Scientist: The starting design is an antibody Fv against a bacterial DUF2442 domain-containing protein.

Target: MEKVIKVVPKEDFRLLITFNTGETKLFDARSYLEKGVFTKLKQPELFRQAYVAFDTVCWPGELDIAPETLYDASVPLSVCEDPPEYKSG

Starting Fv: VH: QITLKESGPTLVKPTQTLTLTCTFSGFSSSTGPGFASWIRQPPGKALEWLASISRSGSKRNNPSLKSRLTVTKDTSKNQVVLTMTNMDPVDTATYYCARLLHYPGSVGRLDIWGQGTLVTVSS VL: DIQMTQSPSSLSTSVGDRVTITCRASQDIDNKLAWYQQKPGKAPKLLIYAASSLQSGVASRFSGSGSGTDFTFTISSLQPEDVATYFCQQDSSRPYTFGQGTKLEIK

Structure prediction before any mutation:
């Protein structure tokens, strides 16, 4: 079972994620921000508050994305550019 | 104020399947419950974690209970449901649901509990 | 699984006394430890999380300390309403595990 061990929020609503497999992958969260309570995360200052909890990526407000979704929809960093991190706000 | 209440049978025969429902009150049904856990406490014994479910529906079961556990949620009814198969007298316990709140690096703490429901499995 | 060893198993003291309960984890859990109070016939109540953070609405006479494997829960001045069983719980990794509890009574 995939577990998230590290997350780094990136610009344009992307996440750099390290899994317990040792893999580091880039996840594009934009399609997930279109519905329900997740629309709040279209504010970059809230999106950048991502952290690891529950073995996955979480945000304040009891928000999460399933680790299987993060793993399956992410692309390996070796095949994409590493986008810049958010600036301190 | 968010409150939780467990409902379901209080007496189950060995080999039967237990279904318990946790109903959350005090927040919008359009978004449904966030994170929740099921915990049990046999009489006079320590608490035992059974299962958790996240807002996104990610599920975790206690591996000591193998595939006996299923946790689901129904956002429209503000409910989280536990199903436990093949009940045995050793499963007699008070069953609680609780809200799980995560924080960085944790798997989550349990800040709001239901009153609990005693389930007796008679032989 | 991370085992939580709690001591003492029971404690009988007087109102106004300082109460100390300890909890040891079988491996390093950083600060991922919570303390709960459970009165007879009632659900547990969260008092402290992250080893030392006081849950909202909890009286300030309750406190916690420690990190790694050794943790302490303290009631600075015991009140009659504090008669209960107290549990520690680690939330560092699944499965969540709880101490066996400390039954606190007043002499």
């Amino acid at each position: 079972m995939e577990k998230v061990i590290k997350v780094v929020p990136k610009e344009d609503f992307r996440l750099l994620i390290t899994f317990n497999t040792g893999e580091t992958k880039l996840f594009d969260a934009r399609s997930y921000l279109e519905k329900g309570v997740f629309t709040k995360l279209k504010q970059p200052e809230l999106f950048r508050q991502a952290y690891v909890a529950f073995d996955t990526v979480c945000w304040p407000g009891e928000l999460d994305i399933a680790p299987e979704t993060l793993y399956d929809a992410s692309v390996p960093l070796s095949v994409c550019e590493d986008p810049p991190e958010y600036k301190s706000g | 104020q968010i409150t939780l209440k467990e409902s379901g049978p209080t007496l189950v025969k060995p080999t039967q399947t237990l279904t318990l429902t946790c109903t959350f009150s005090g927040f919008s049904s359009s978004t449904g419950p966030g994170f929740a856990s099921w915990i049990r406490q046999p009489p006079g014994k320590a608490l035992e974690w059974l299962a958790s479910i996240s807002r996104s529906g990610s599920k975790r079961n206690n591996p000591s209970l193998k595939s006996r556990l299923t946790v689901t949620k129904d956002t429209s009814k503000n409910q989280v449901v536990l199903t436990m198969t093949n009940m045995d007298p050793v499963d007699t316990a008070t069953y609680y649901c609780a809200r799980l709140l995560h924080y960085p690096g944790s798997v989550g703490r349990l800040d709001i509990w239901g009153q609990g429901t005693l389930v007796t499995v008679s032989s | 699984d991370i085992q939580m060893t709690q001591s003492p198993s029971s404690l009988s003291t007087s109102v106004g006394d300082r109460v100390t309960i300890t909890c040891r984890a079988s491996q390093d859990i950083d600060n991922k430890l919570a303390w709960y109070q459970q009165k007879p016939g009632k659900a547990p109540k969260l008092l402290i999380y992250a080893a030392s953070s006081l849950q909202s609405g909890v009286a300030s006479r309750f406190s916690g300390s420690g990190s790694g494997t050794d943790f302490t829960f303290t009631i600075s001045s015991l009140q009659p309403e504090d008669v209960a069983t107290y549990f520690c719980q680690q939330d560092s990794s699944r499965p969540y595990t709880f101490g066996q509890g400390t039954k606190l009574e007043i002499k």

How does it sit?

Colleague: All structures and outcomes here come from prediction rather than experiment. Numbering is sequential along each chain; binder residues carry VH or VL, and the rest are the target's.

VH Phe35, VH Leu100 and several CDR-H2 residues gather around target Phe54. VH Ser54 and VH Ser56 hydrogen-bond to Asp64, while CDR-H3 lies against Tyr51 and pairs with the backbone of Val52 and Phe54. Salt bridges join VH Arg99 to Glu62 and VL Arg94 to Asp55.

Scientist: What happens with VH R55K and VL S93T?

Colleague: Computed binding goes down, so the starting design remains our template. VH Arg55 hydrogen-bonds to the Glu62 backbone; lysine loses that bond and sits near Lys40, where like charges may repel. VL Thr93 only grazes Lys3, and the pose shifts.

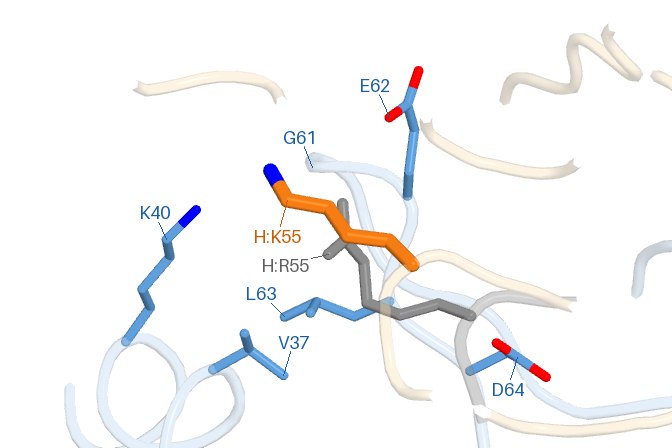
VH R55K with Lys40, Glu62 and Asp64, the old side chain gray, the new orange and target residues blue. The close-ups each come from a single predicted structure, whose polar contacts are dashed; the text follows the consensus of the predictions, so the two can differ.

Scientist: And VH T31I with VH G34R?

Colleague: A large predicted loss, with no reliable placement on the target. In the template's CDR-H1, VH Thr31 rests on Val37 and VH Gly34 skims Glu62. Arginine might seem suited to that acid, but it may not fit where glycine does.

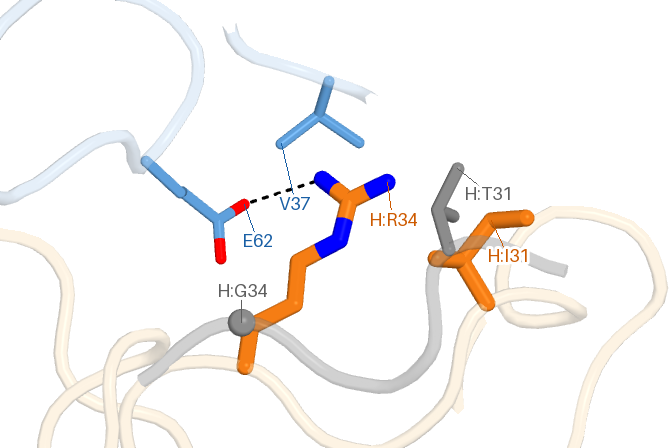
VH T31I and VH G34R with target Val37 and Glu62.

Scientist: What about VH F35I with VL Y96A?

Colleague: Predicted binding is reduced. VH Phe35 spans Phe54, Glu62 and Asp64, whereas isoleucine reaches only Phe54, and CDR-H2 loses backbone bonds to Asp64. The VL change removes a marginal touch on Phe54. Losing either ring could contribute.

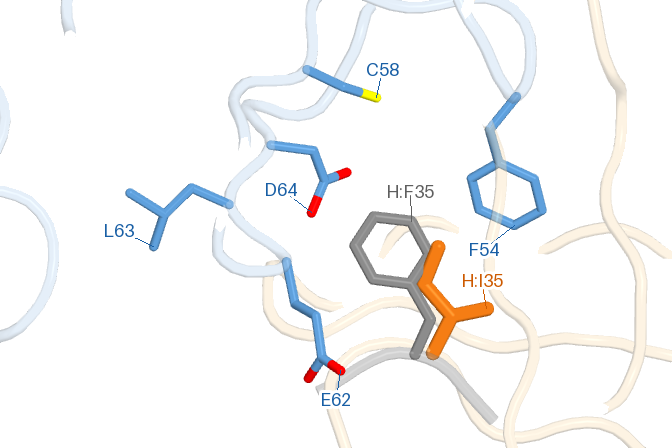
VH F35I with target Phe54, Glu62 and Asp64.

Scientist: In CDR-H3, what do VH H102L and VH P104M do?

Colleague: They are predicted to diminish binding. Leucine keeps histidine's packing on Ala53 and Cys58 but loses Tyr51 and Glu62, while VH Met104 still meets Tyr51. The Glu62 salt bridge passes from VH Arg99 to VH Arg55, suggesting that the loops settle differently.

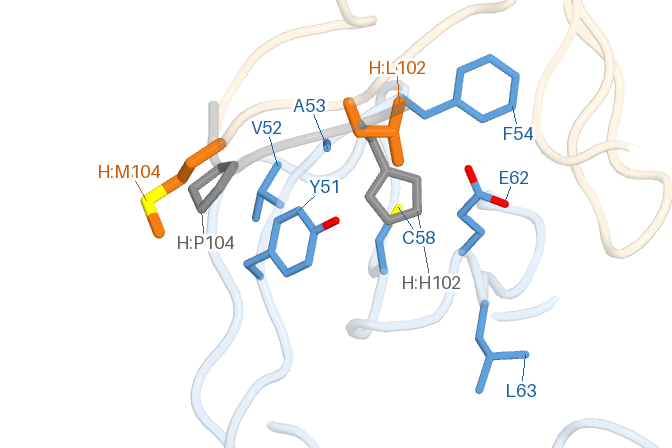
VH H102L and VH P104M with target Tyr51, Ala53 and Cys58.

Scientist: How do VH S58Y and VH R60N fare?

Colleague: They bring a predicted gain, and this variant becomes the template. In CDR-H2, VH Ser58 hardly reaches the target, but tyrosine lies against Phe54, Ala66 and Pro67, plausibly covering nonpolar surface. VH Asn60 gives up arginine's packing on Met1 and Phe54, while VH Ser56 gains a bond to the Ala66 backbone. The credit belongs to the pair.

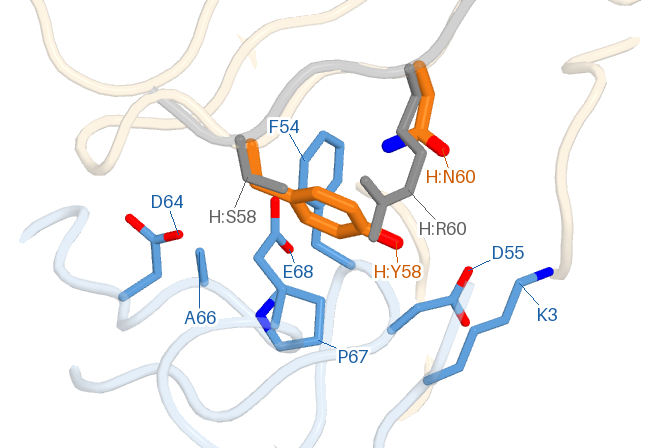
VH S58Y and VH R60N with target Phe54, Ala66 and Pro67.

Scientist: What comes of VH F35K with VH H102W?

Colleague: Computed binding goes down sharply, and the pose becomes uncertain. Lysine puts a charge where a ring meets Phe54, and tryptophan may be too bulky for histidine's place among Tyr51, Ala53, Cys58 and Glu62. Either could be responsible.

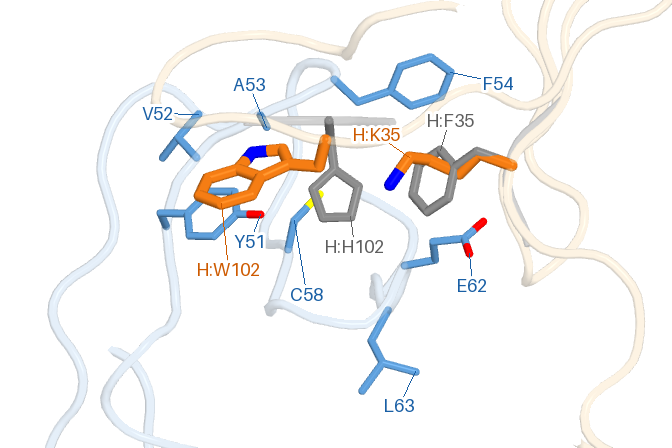
VH F35K and VH H102W overlaid on the template's pose, with target Tyr51, Phe54 and Glu62.

Scientist: And VH P104L alone?

Colleague: It is predicted to be very harmful, leaving no dependable pose. VH Pro104 rests on Tyr51. Leucine is also nonpolar, so the likelier loss is proline's ring, which restricts the backbone and may shape CDR-H3 for pairing with the target.

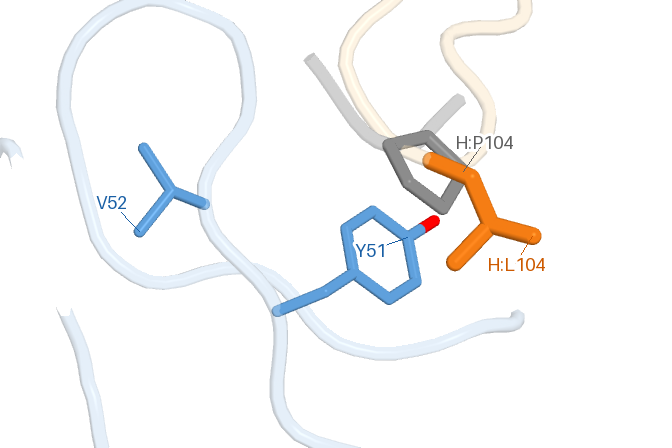
VH P104L overlaid on the template's pose, with target Tyr51 and Val52.

Scientist: What about VH S54F with VH L100Y?

Colleague: Predicted binding is greatly reduced. Both new rings contact target Phe54, as the old side chains do, but the serine's hydrogen bond to Asp64 is gone. VH Phe35 and VH Ser52 also lose contact with target Phe54, which suggests crowding.

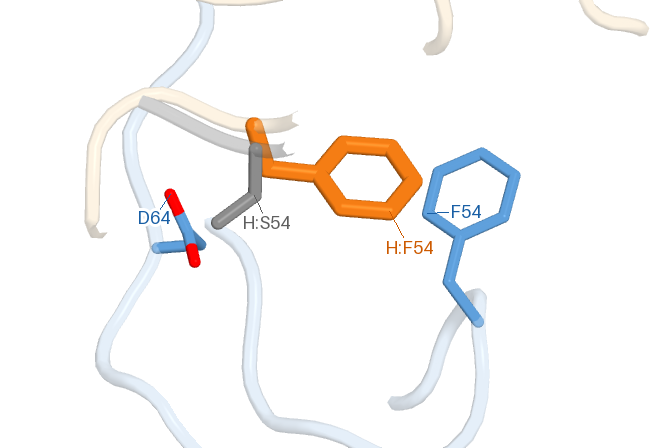
VH S54F with target Phe54 and Asp64.

Scientist: How does VH Y58S do with VH P104Y?

Colleague: That variant is a large predicted loss. Serine keeps Phe54 but gives up Ala66 and Pro67, and VH Tyr104 finds no lasting contact. VH Gly105 and VH Ser106 lose their backbone bonds to Val52 and Phe54, consistent with proline organizing that loop.

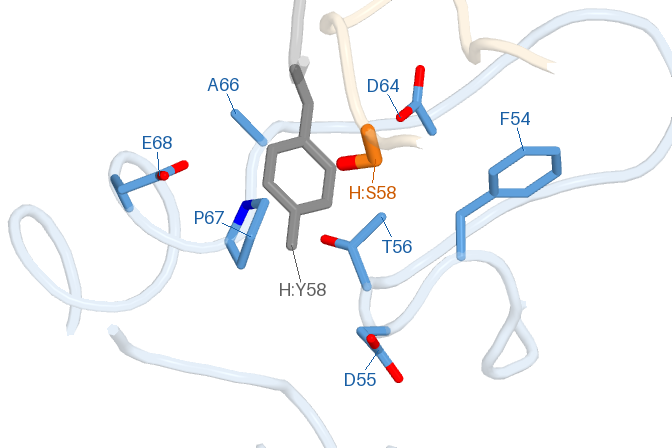
VH Y58S with target Phe54, Ala66 and Pro67.

Scientist: And VH G34W with VH N60L?

Colleague: They are predicted to diminish binding severely, and the Fv cannot be placed with confidence. VH Gly34 only brushes Glu62, and VH Asn60 only brushes Phe54, so lost contacts explain little. As with arginine, a large side chain may not fit at VH 34, though neither variant isolates this.

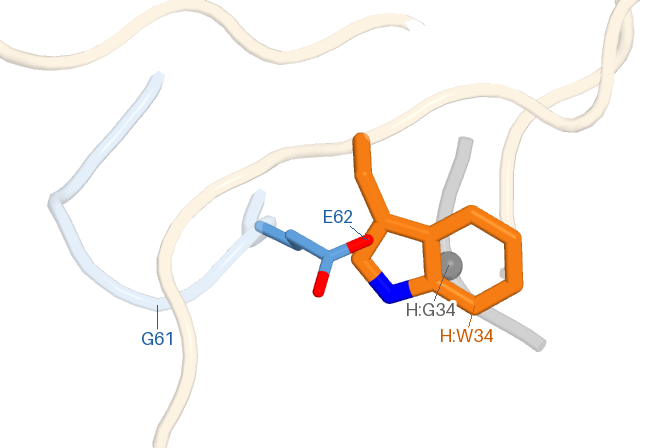
VH G34W overlaid on the template's pose, with target Gly61 and Glu62.

Scientist: What does VH V107Q do?

Colleague: Computed binding goes up, and the change joins the template. Valine at this CDR-H3 position scarcely meets Phe54, whereas glutamine hydrogen-bonds to Asp55. Its longer reach and amide donor probably suit that carboxylate, even though VH Ser56 loses its packing on Ile65.

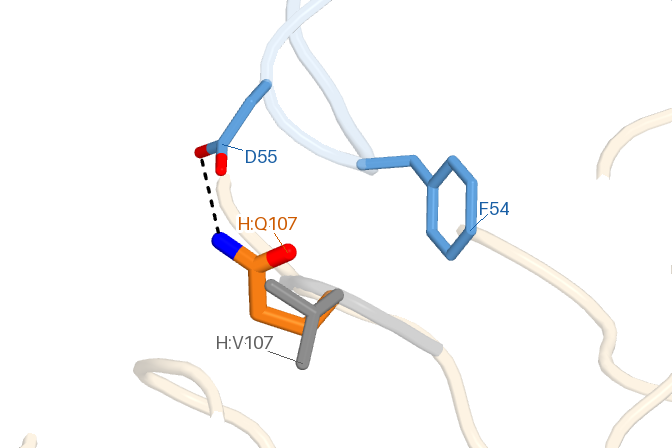
VH V107Q with target Phe54 and Asp55.

Scientist: What happens with VH Y58V and VH P104L?

Colleague: Predicted binding is much reduced, with no trustworthy pose. Valine is probably too short to span Phe54, Ala66 and Pro67 as tyrosine does. However, the same proline change beside Tyr51 is very damaging alone, so valine's share is unclear.

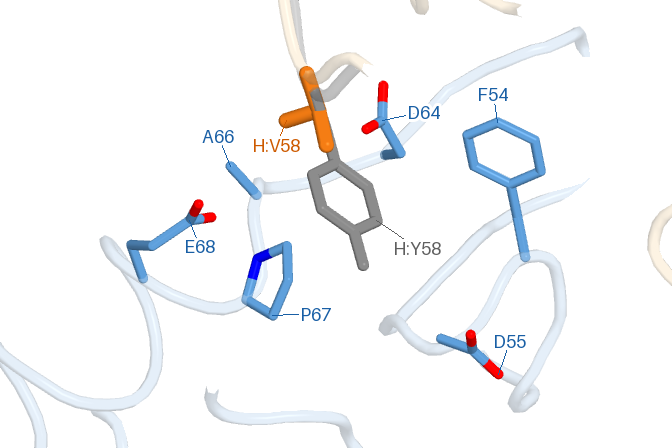
VH Y58V overlaid on the template's pose, with target Phe54, Ala66 and Pro67.

Scientist: How about VH T31D with VH H102M?

Colleague: Together they are predicted to boost binding, and both enter the template. VH Asp31 stays on Val37 and adds a salt bridge to Lys40. VH Met102 loses histidine's hydrogen bond to Tyr51 and its contacts with Cys58 and Glu62, but lies along Tyr51, Ala53 and Phe54, while VH Phe35 picks up Cys58. The charge pair, the flexible nonpolar chain or both may account for the gain.

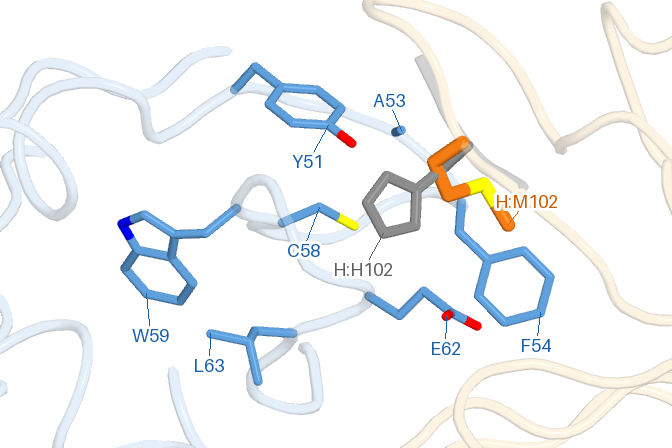
VH H102M with target Tyr51, Ala53 and Phe54.

Scientist: And VH R99P with VH G105E?

Colleague: Computed binding goes far down. Proline removes the salt bridge to Glu62, and the backbone bonds from VH 105 to Val52 and from VH Ser106 to Phe54 vanish. VH Arg55 forms its own bridge to Glu62, apparently without compensating. Either change could distort CDR-H3.

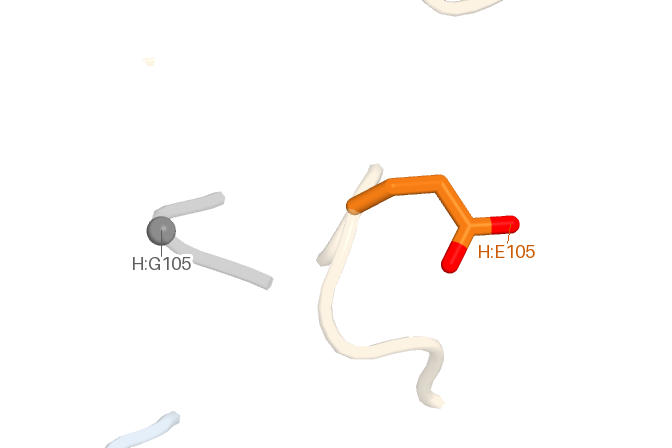
VH G105E, with the template overlaid on the variant's pose and no target residue near enough to draw.

Scientist: What comes of VH F35V with VH Y58S?

Colleague: The pair is predicted to be very harmful. Valine retains Phe54 but loses Cys58, Glu62 and Asp64, while serine merely skims Ala66 and Glu68. Shrinking both rings probably leaves much of the central surface uncovered.

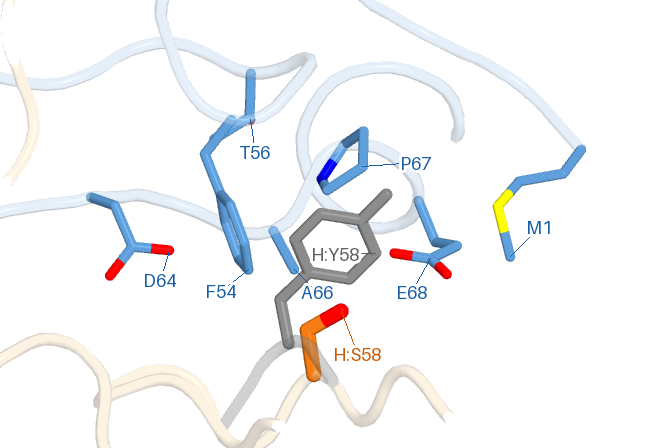
VH Y58S with target Phe54, Thr56, Ala66 and Pro67.

Scientist: And VH F35M with VH Y58E?

Colleague: A large predicted loss, without a reliable pose. Methionine lacks phenylalanine's flat face. Glutamate replaces a ring lying on Phe54, Thr56, Ala66 and Pro67, and may be repelled by nearby Asp64 and Glu68. Their effects cannot be separated.

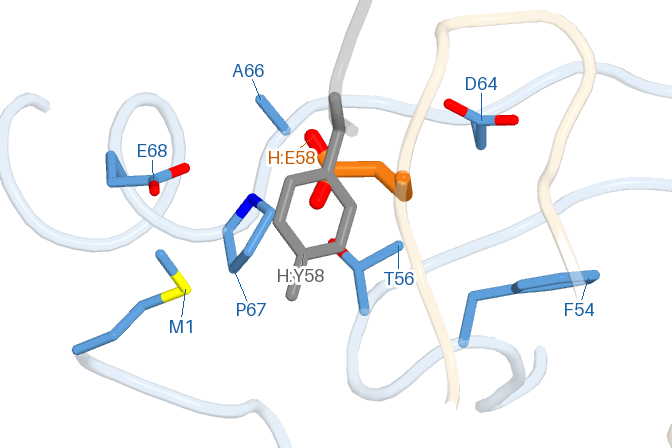
VH Y58E with target Phe54, Asp64, Pro67 and Glu68.

Scientist: Which design comes out best overall?

Colleague: The template carrying VH T31D, S58Y, R60N, H102M and V107Q, with VL unchanged. Its predicted binding is greatly improved over the start, and its interface is modelled with confidence.

Final Fv: VH: QITLKESGPTLVKPTQTLTLTCTFSGFSSSDGPGFASWIRQPPGKALEWLASISRSGYKNNNPSLKSRLTVTKDTSKNQVVLTMTNMDPVDTATYYCARLLMYPGSQGRLDIWGQGTLVTVSS VL: DIQMTQSPSSLSTSVGDRVTITCRASQDIDNKLAWYQQKPGKAPKLLIYAASSLQSGVASRFSGSGSGTDFTFTISSLQPEDVATYFCQQDSSRPYTFGQGTKLEIK

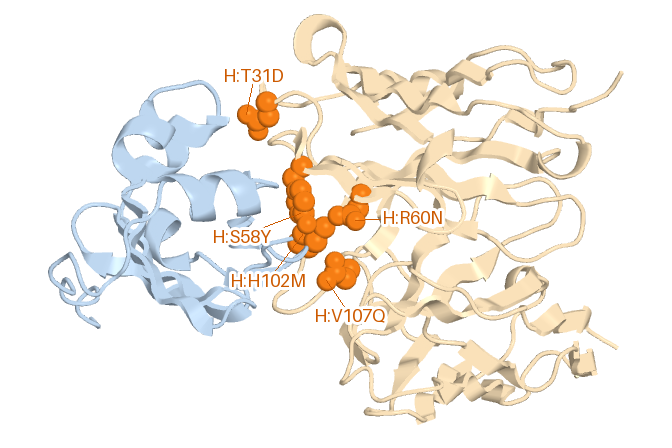
The whole final complex, with the target pale blue, the binder pale orange and side chains that differ from the start as orange spheres.

Scientist: So what does this target want from a binder?

Colleague: The predictions favor nonpolar packing around target Phe54, with aromatic rings at VH 35 and VH 58, leucine at VH 100 and methionine at VH 102. Around that center they favor matched polar partners: VH Asp31 for Lys40, VH Arg99 for Glu62, VH Arg55 for the Glu62 backbone, small hydroxyl groups at VH 54 and VH 56 for Asp64, and VH Gln107 and VL Arg94 for Asp55. They also favor keeping VH Pro104 and VH Gly105, where CDR-H3 meets the target's backbone.

They disfavor smaller or charged replacements for the two rings, added bulk at VH 34, VH 54 or VH 100, lysine at VH 55, and changes likely to reshape CDR-H3. Only VH P104L and VH V107Q appear alone, so the other preferences are inferred from paired changes and modelled contacts.